Biochemist: The target is an ImmA/IrrE family metallo-endopeptidase from Bacillota, possibly one domain of it: MINLIDYLWGYAERHGIRCIWFDGSPDEEPYSRLAKYNSKEILVNINWKHANLLPFKVGHITGHLEHNDNHLNEELLKFDRDKIEKNADLYAAGLISGYALKNGFNFTTYRELYFKFGIPLYLLNC

The starting design is a 63-residue minibinder: NESEESFYFFSNIFALLLSQLKKLDLKLEEGDEEEEKEVEESLSEIIEEFQNIFEEYEEKGER

Modelled complex:
């Protein structure tokens, strides 16, 4: 639990996505890019003002990279941006939930998904 | 395709976990210990089935 960001970082790298820290302003969100030879990268801002959401954001971007094959991205992005964003959110929430369950975390309330695991409140229907 | 499978798998885990935890909150308010135990058993079953599949997805990128 205390190393959630390390888990999601390692998950992304095992799936062929390189994660790189950068030293940005507090307002600069983590983002993805395609580097040389179409390698997938996530750039993670060490100073991001929403540090509690860093693990979720890495999982969200990983979801985009896993689902957004070049053919689908070109066609779907024109017409269904909200659905694509929701799918990446659910991918990250599921990955984090699975990590918590695998490590035997004993939930007492669903709100711990936000307070301890950084899953945004809007996904908890609060 | 394999990326869509992982999406459905992870989305289902989150939905099942959230649903069970919300049921647990409601049953604690009502003081119904029997239904609380049923939710806890359902969570244990989900954890057991999930662990095998989750480990497969964790190892998939190591090749």

Where does it sit?

Structural biologist: Its first helix runs from target H67 past L90 and L101 to Y110, while its second lies over target G98 and K102. All the structures and binding changes here are computed, not measured. Each mutant is compared with the reference, the best design so far.

Biochemist: What happens with binder mutations F14→K and Y57→H?

Structural biologist: Predicted binding is sharply reduced, with no reliable placement of the binder. F14 fills a hydrophobic patch formed by target L90, A93, I119, L123 and L124, where burying a charge is probably costly. Y57 contributes a backbone hydrogen bond to target H15.

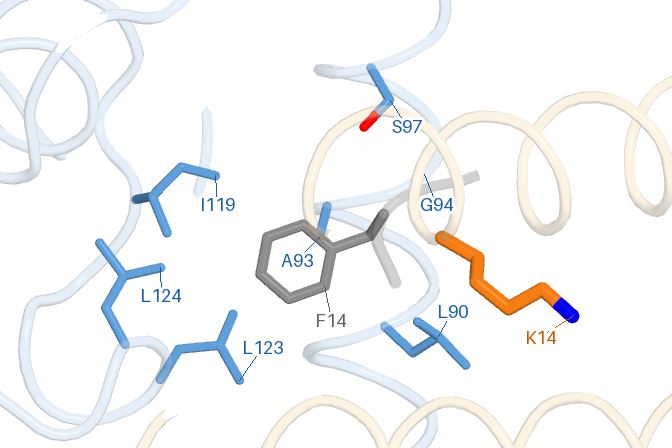
F14→K near target L90, A93 and I119, with the old side chain gray, the new one orange and target residues blue. Throughout, dashed lines are the polar contacts of just the one model drawn; a bond that most other predictions lack is treated as absent in the text.

Biochemist: And L21→W with D25→S?

Structural biologist: Predicted binding is greatly reduced, and the pose is uncertain. Tryptophan may crowd target F107, Y110 and L113, where L21 rests. Serine cannot reproduce the salt bridge from D25 to target R111.

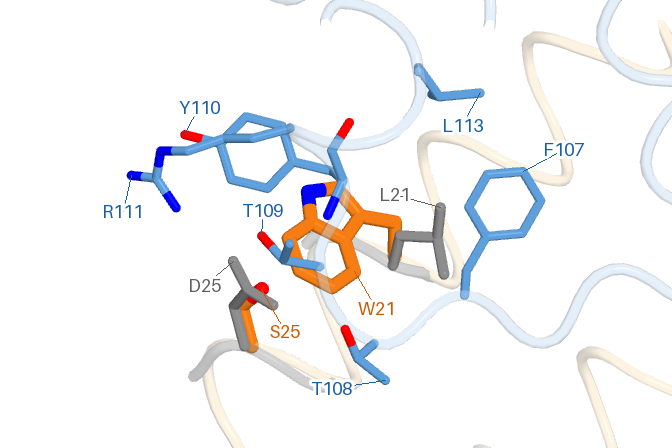
L21→W and D25→S, overlaid on the reference pose, near target F107, Y110 and R111.

Biochemist: What about F14→R and D25→N?

Structural biologist: Again predicted binding is much reduced, without a dependable pose. Arginine would bring charge to the hydrophobic patch, and asparagine removes the charge facing target R111. Either could be responsible.

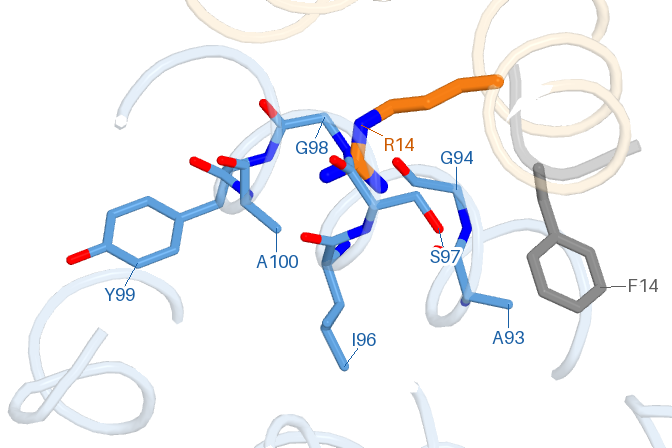
F14→R, overlaid on the reference pose, near target A93, G94 and S97.

Biochemist: D25→Y together with F50→S?

Structural biologist: The pair leaves predicted binding heavily reduced and the placement unresolved. Tyrosine gives up the salt bridge. F50 covers target G98, and glycine leaves a flat surface that a ring probably fills better than serine.

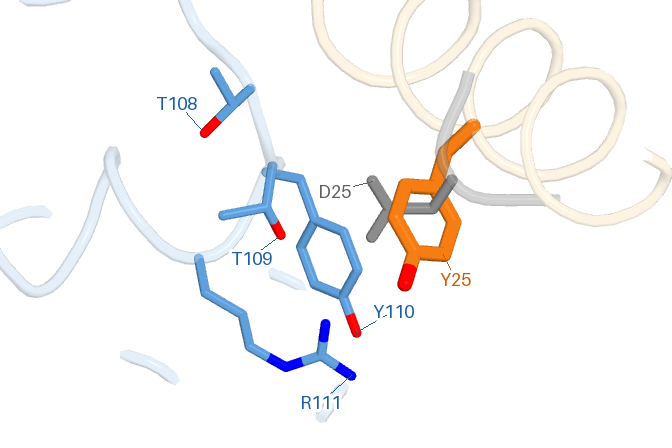
D25→Y, overlaid on the reference pose, near target T109, Y110 and R111.

Biochemist: How about D25→S with I47→A?

Structural biologist: Predicted binding is reduced by a wide margin, and no convincing complex emerges. Besides losing the carboxylate, the binder shortens the side chain resting against target L101, presumably leaving a gap.

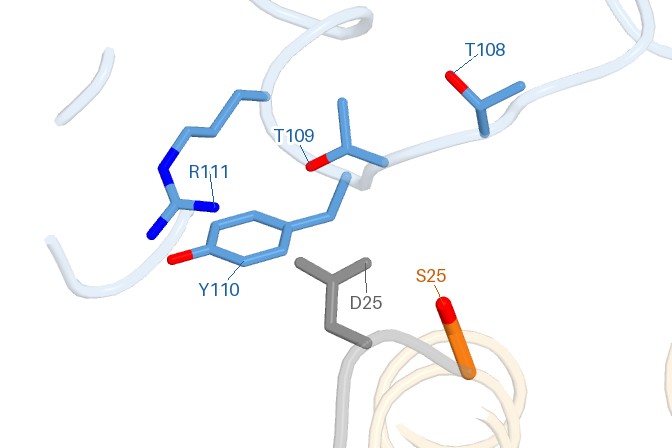
D25→S, overlaid on the reference pose, near target T109, Y110 and R111.

Biochemist: What do F7→Y and L17→K do?

Structural biologist: They leave predicted binding greatly reduced, with no trustworthy pose. F7 lies against target H67 and N87, and L17 against target S97, L101 and F107. Lysine in that largely nonpolar spot looks the harsher change, but the added hydroxyl could matter too.

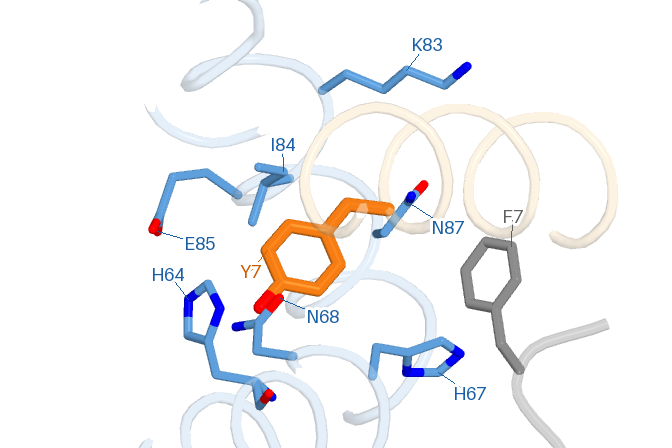
F7→Y, overlaid on the reference pose, near target H67 and N87.

Biochemist: And F10→S with L18→H?

Structural biologist: Predicted binding is severely reduced, and the binder's position is unclear. F10 covers target Y91, G94 and L95, while L18 meets target Y110 and L124. Both mutations add polarity, probably weakening the helix's hydrophobic face.

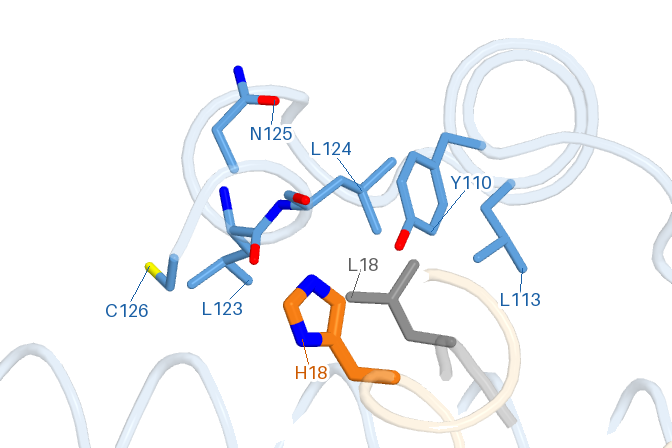
L18→H near target Y110, L113 and L124.

Biochemist: What about F10→H and S11→I?

Structural biologist: Predicted binding is greatly improved, and this mutant becomes the reference. H10 keeps the old ring's partners and adds target Y11. Where serine meets only target L90, the larger I11 also reaches target N87 and Y91, plausibly filling spare room. The pose shifts, giving hydrogen bonds from binder S6 to target Y11 and binder Y8 to target H67, though binder F14 slips off target L123. Neither mutation can be credited alone.

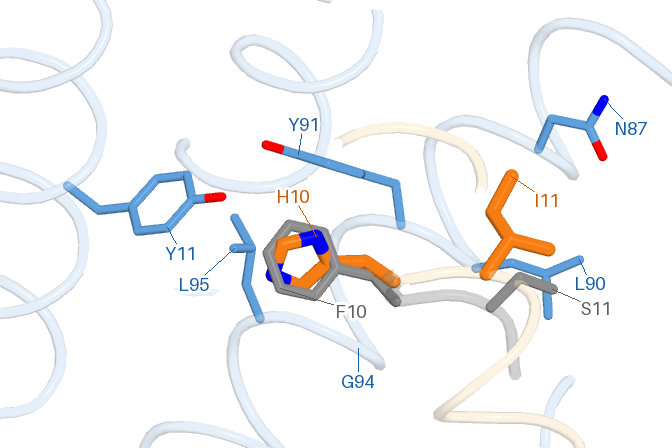
F10→H and S11→I near target Y11, N87, L90 and Y91.

Biochemist: From there, A15→E and L17→F?

Structural biologist: Predicted binding is improved, so both are carried forward. A15 has no lasting contact, whereas E15 leans on target L90, presumably through its methylenes. After the shift, L17 only grazes target S97 and L101. F17 sits against both and against target F107, suggesting that the ring closes a gap, although binder L21 loses touch with F107.

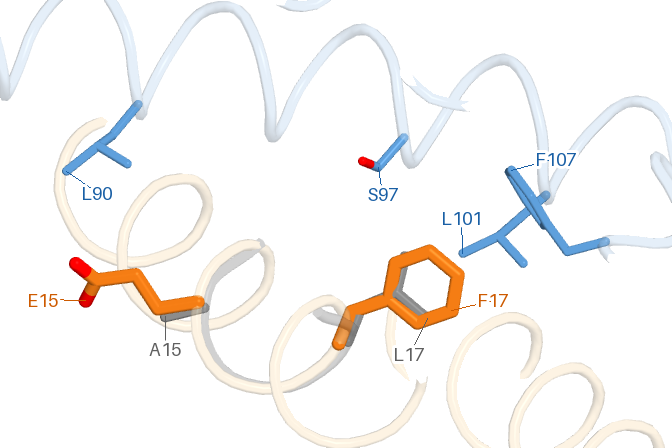
A15→E and L17→F near target L90, S97, L101 and F107.

Biochemist: How do H10→S and F17→M fare?

Structural biologist: Predicted binding is strongly reduced. S10 hydrogen-bonds to the backbone of target Y91 but uncovers target G94 and L95. M17 keeps the phenylalanine's partners and adds target L113, so the lost ring at position 10 is the likelier cause. The bond from binder S6 to target Y11 also disappears.

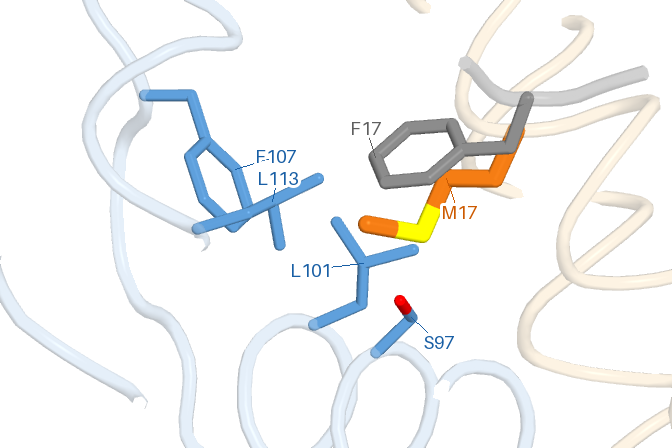
F17→M near target S97, L101, F107 and L113.

Biochemist: E4→D with D25→L?

Structural biologist: Predicted binding is much reduced. Binder position 4 only skims target H67 with either acid. L25 touches target T109 and Y110 but cannot make aspartate's hydrogen bond to T109, which suggests that nonpolar contact is a poor substitute there.

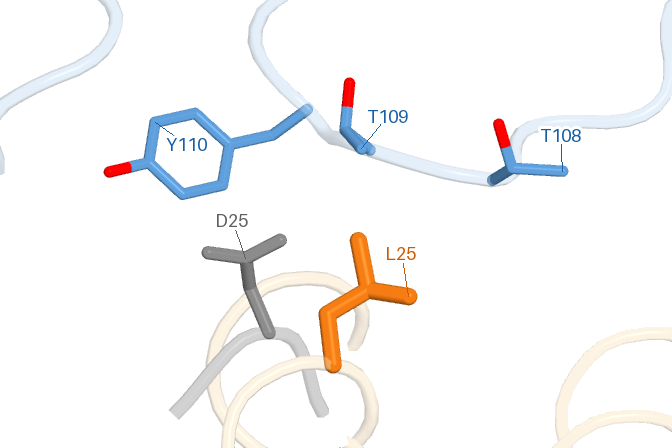
D25→L near target T108, T109 and Y110.

Biochemist: What about S6→Q and Q51→A?

Structural biologist: These leave predicted binding reduced. Q6 loses the hydrogen bond to target Y11 and merely brushes target H15, E66 and Y91, perhaps being too long. A51 still touches target L101 but loses glutamine's hydrogen bond to its backbone.

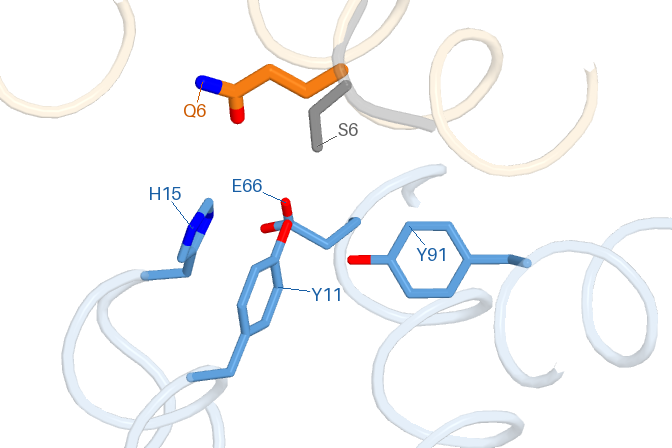
S6→Q near target Y11, H15, E66 and Y91.

Biochemist: And F14→L with Q51→A?

Structural biologist: Predicted binding is drastically reduced, with no credible pose. The previous mutant stays in place with A51, which points toward position 14. Leucine is hydrophobic but may be too small to span target L90, A93, G94 and I119.

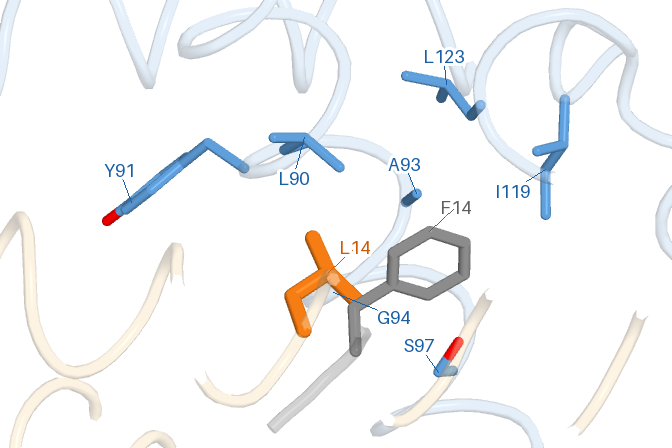
F14→L near target L90, A93, G94 and I119.

Biochemist: What does D25→L do alongside L43→V?

Structural biologist: Predicted binding is again greatly reduced. L25 keeps contact with target Y110 but lacks the bond to target T109, the loss shared by both mutants with this leucine. L43 lies against target F107 and T108, while the shorter valine hardly reaches F107.

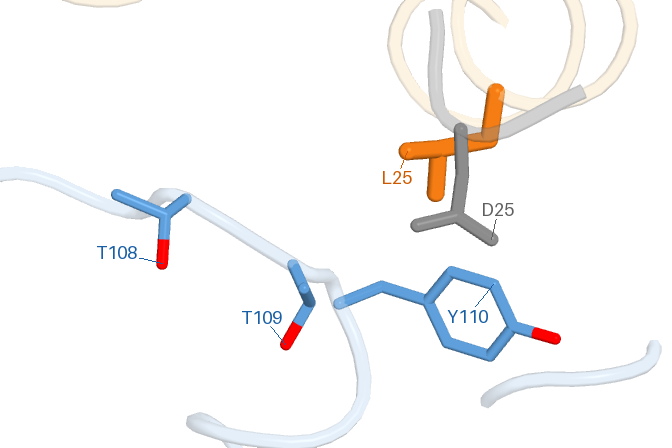
D25→L near target T108, T109 and Y110.

Biochemist: L21→F and K22→R?

Structural biologist: Predicted binding is reduced substantially. F21 adds target F107 and T109 to leucine's contact with Y110. R22 keeps lysine's hydrogen bond to the target L124 backbone but leaves target Y110 for N125 and C126. Binder D25 loses its bond to target T109, so the extra bulk may disturb this end of the helix.

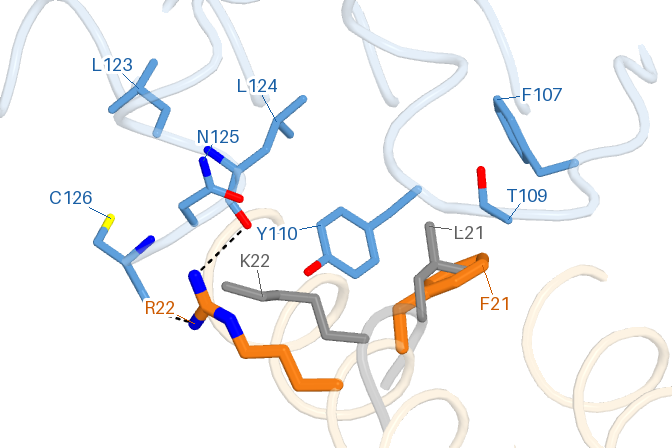
L21→F and K22→R near target F107, Y110, L124 and C126.

Biochemist: How about F14→H with Q51→N?

Structural biologist: Predicted binding is sharply reduced, and the binder cannot be placed with confidence. Histidine offers a ring, but probably one too small and polar for the patch around target I119. Asparagine may also fall short of glutamine's bond to the target L101 backbone.

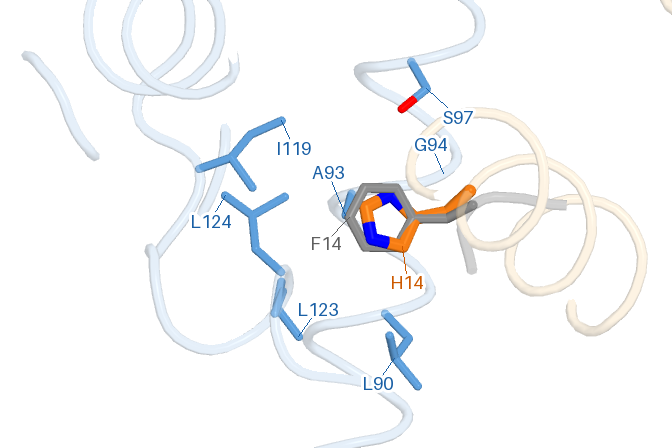
F14→H near target L90, A93 and I119.

Biochemist: And S6→N with Q51→K?

Structural biologist: Predicted binding is improved, making this the new reference. N6 keeps the hydrogen bond to target Y11 and adds one to target E66, its amide apparently fitting between them. K51 lies along target L101 and K102, and binder E55 gains contact with K102. Glutamine's bond to the L101 backbone is gone, so it seems dispensable.

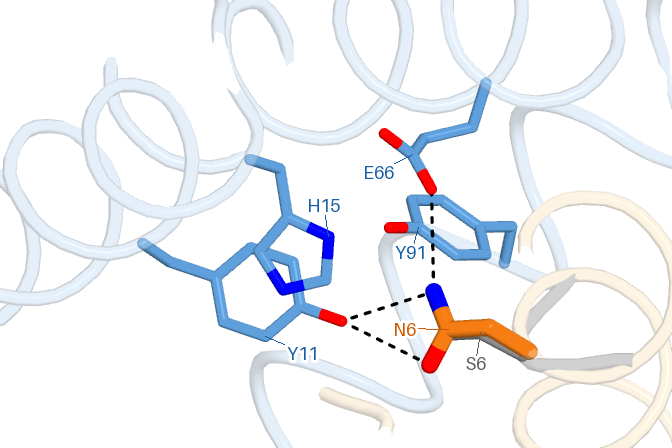
S6→N near target Y11, H15, E66 and Y91.

Biochemist: What happens with F7→K and E58→Q?

Structural biologist: Predicted binding is reduced. F7 nestles among target G63, H67, N87, A88 and Y91, whereas K7 makes only a backbone hydrogen bond to H67. Neutral Q58 loses the salt bridge to target K102. Both losses plausibly count, and the bonds from binder N6 to target Y11 and binder Y8 to target H67 go too.

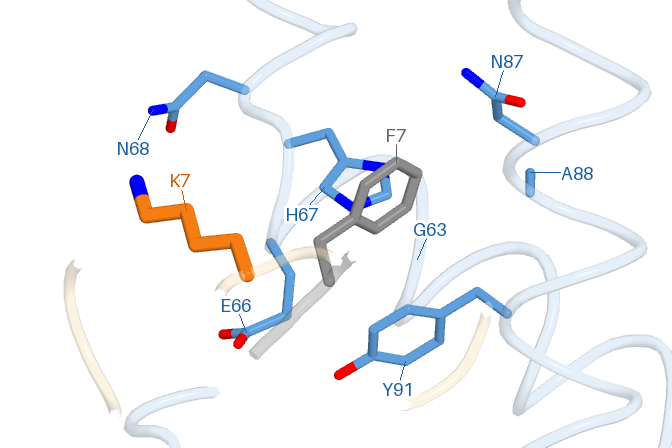
F7→K near target G63, H67, N87 and Y91.

Biochemist: And E5→R with G61→E?

Structural biologist: Predicted binding is essentially unchanged, so the reference stands. Binder position 5 has no persistent target contact with either side chain, and E61 only grazes target Y11 and H15. Both appear too peripheral to matter much.

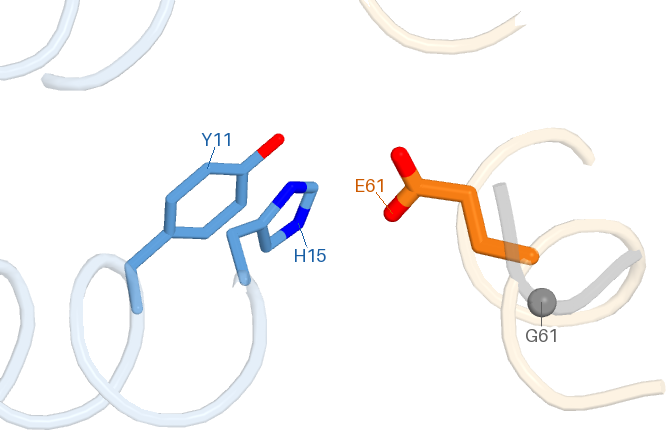
G61→E near target Y11 and H15.

Biochemist: Which design comes out best overall?

Structural biologist: The one carrying S6→N, F10→H, S11→I, A15→E, L17→F and Q51→K. Its predicted binding is greatly improved over the start, and its interface is modelled with confidence. Its sequence is: NESEENFYFHINIFELFLSQLKKLDLKLEEGDEEEEKEVEESLSEIIEEFKNIFEEYEEKGER

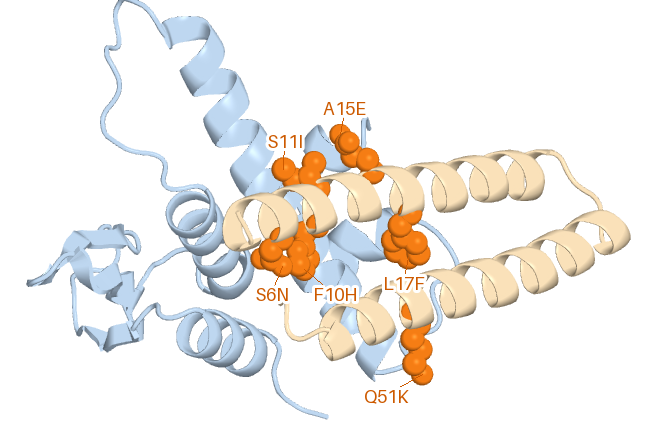
The final complex, with the target pale blue, the binder pale orange and side chains that differ from the start as orange spheres.

Biochemist: So what does this target want from a binder?

Structural biologist: The mutations come in pairs, so each preference is an inference. The predictions favor a first helix with a largely hydrophobic face: F7 beside target H67, a ring such as H10 over target G94, I11 and E15 against target L90, F14 toward target I119, F17 against target L101 and F107, and leucines 18 and 21 at target Y110.

Around that face they favor polar partners: binder N6 for target Y11 and E66, D25 for target T109 and R111, and E58 for target K102. On the second helix, binder L43, I47, K51 and F54 cover the target surface from G98 to T108.

They argue most consistently against replacing binder F14 or D25, since every mutant that does so has much reduced predicted binding. They also disfavor charge at binder positions 7 and 17, serine at 10, extra bulk at 21, and smaller side chains at 43 and 47.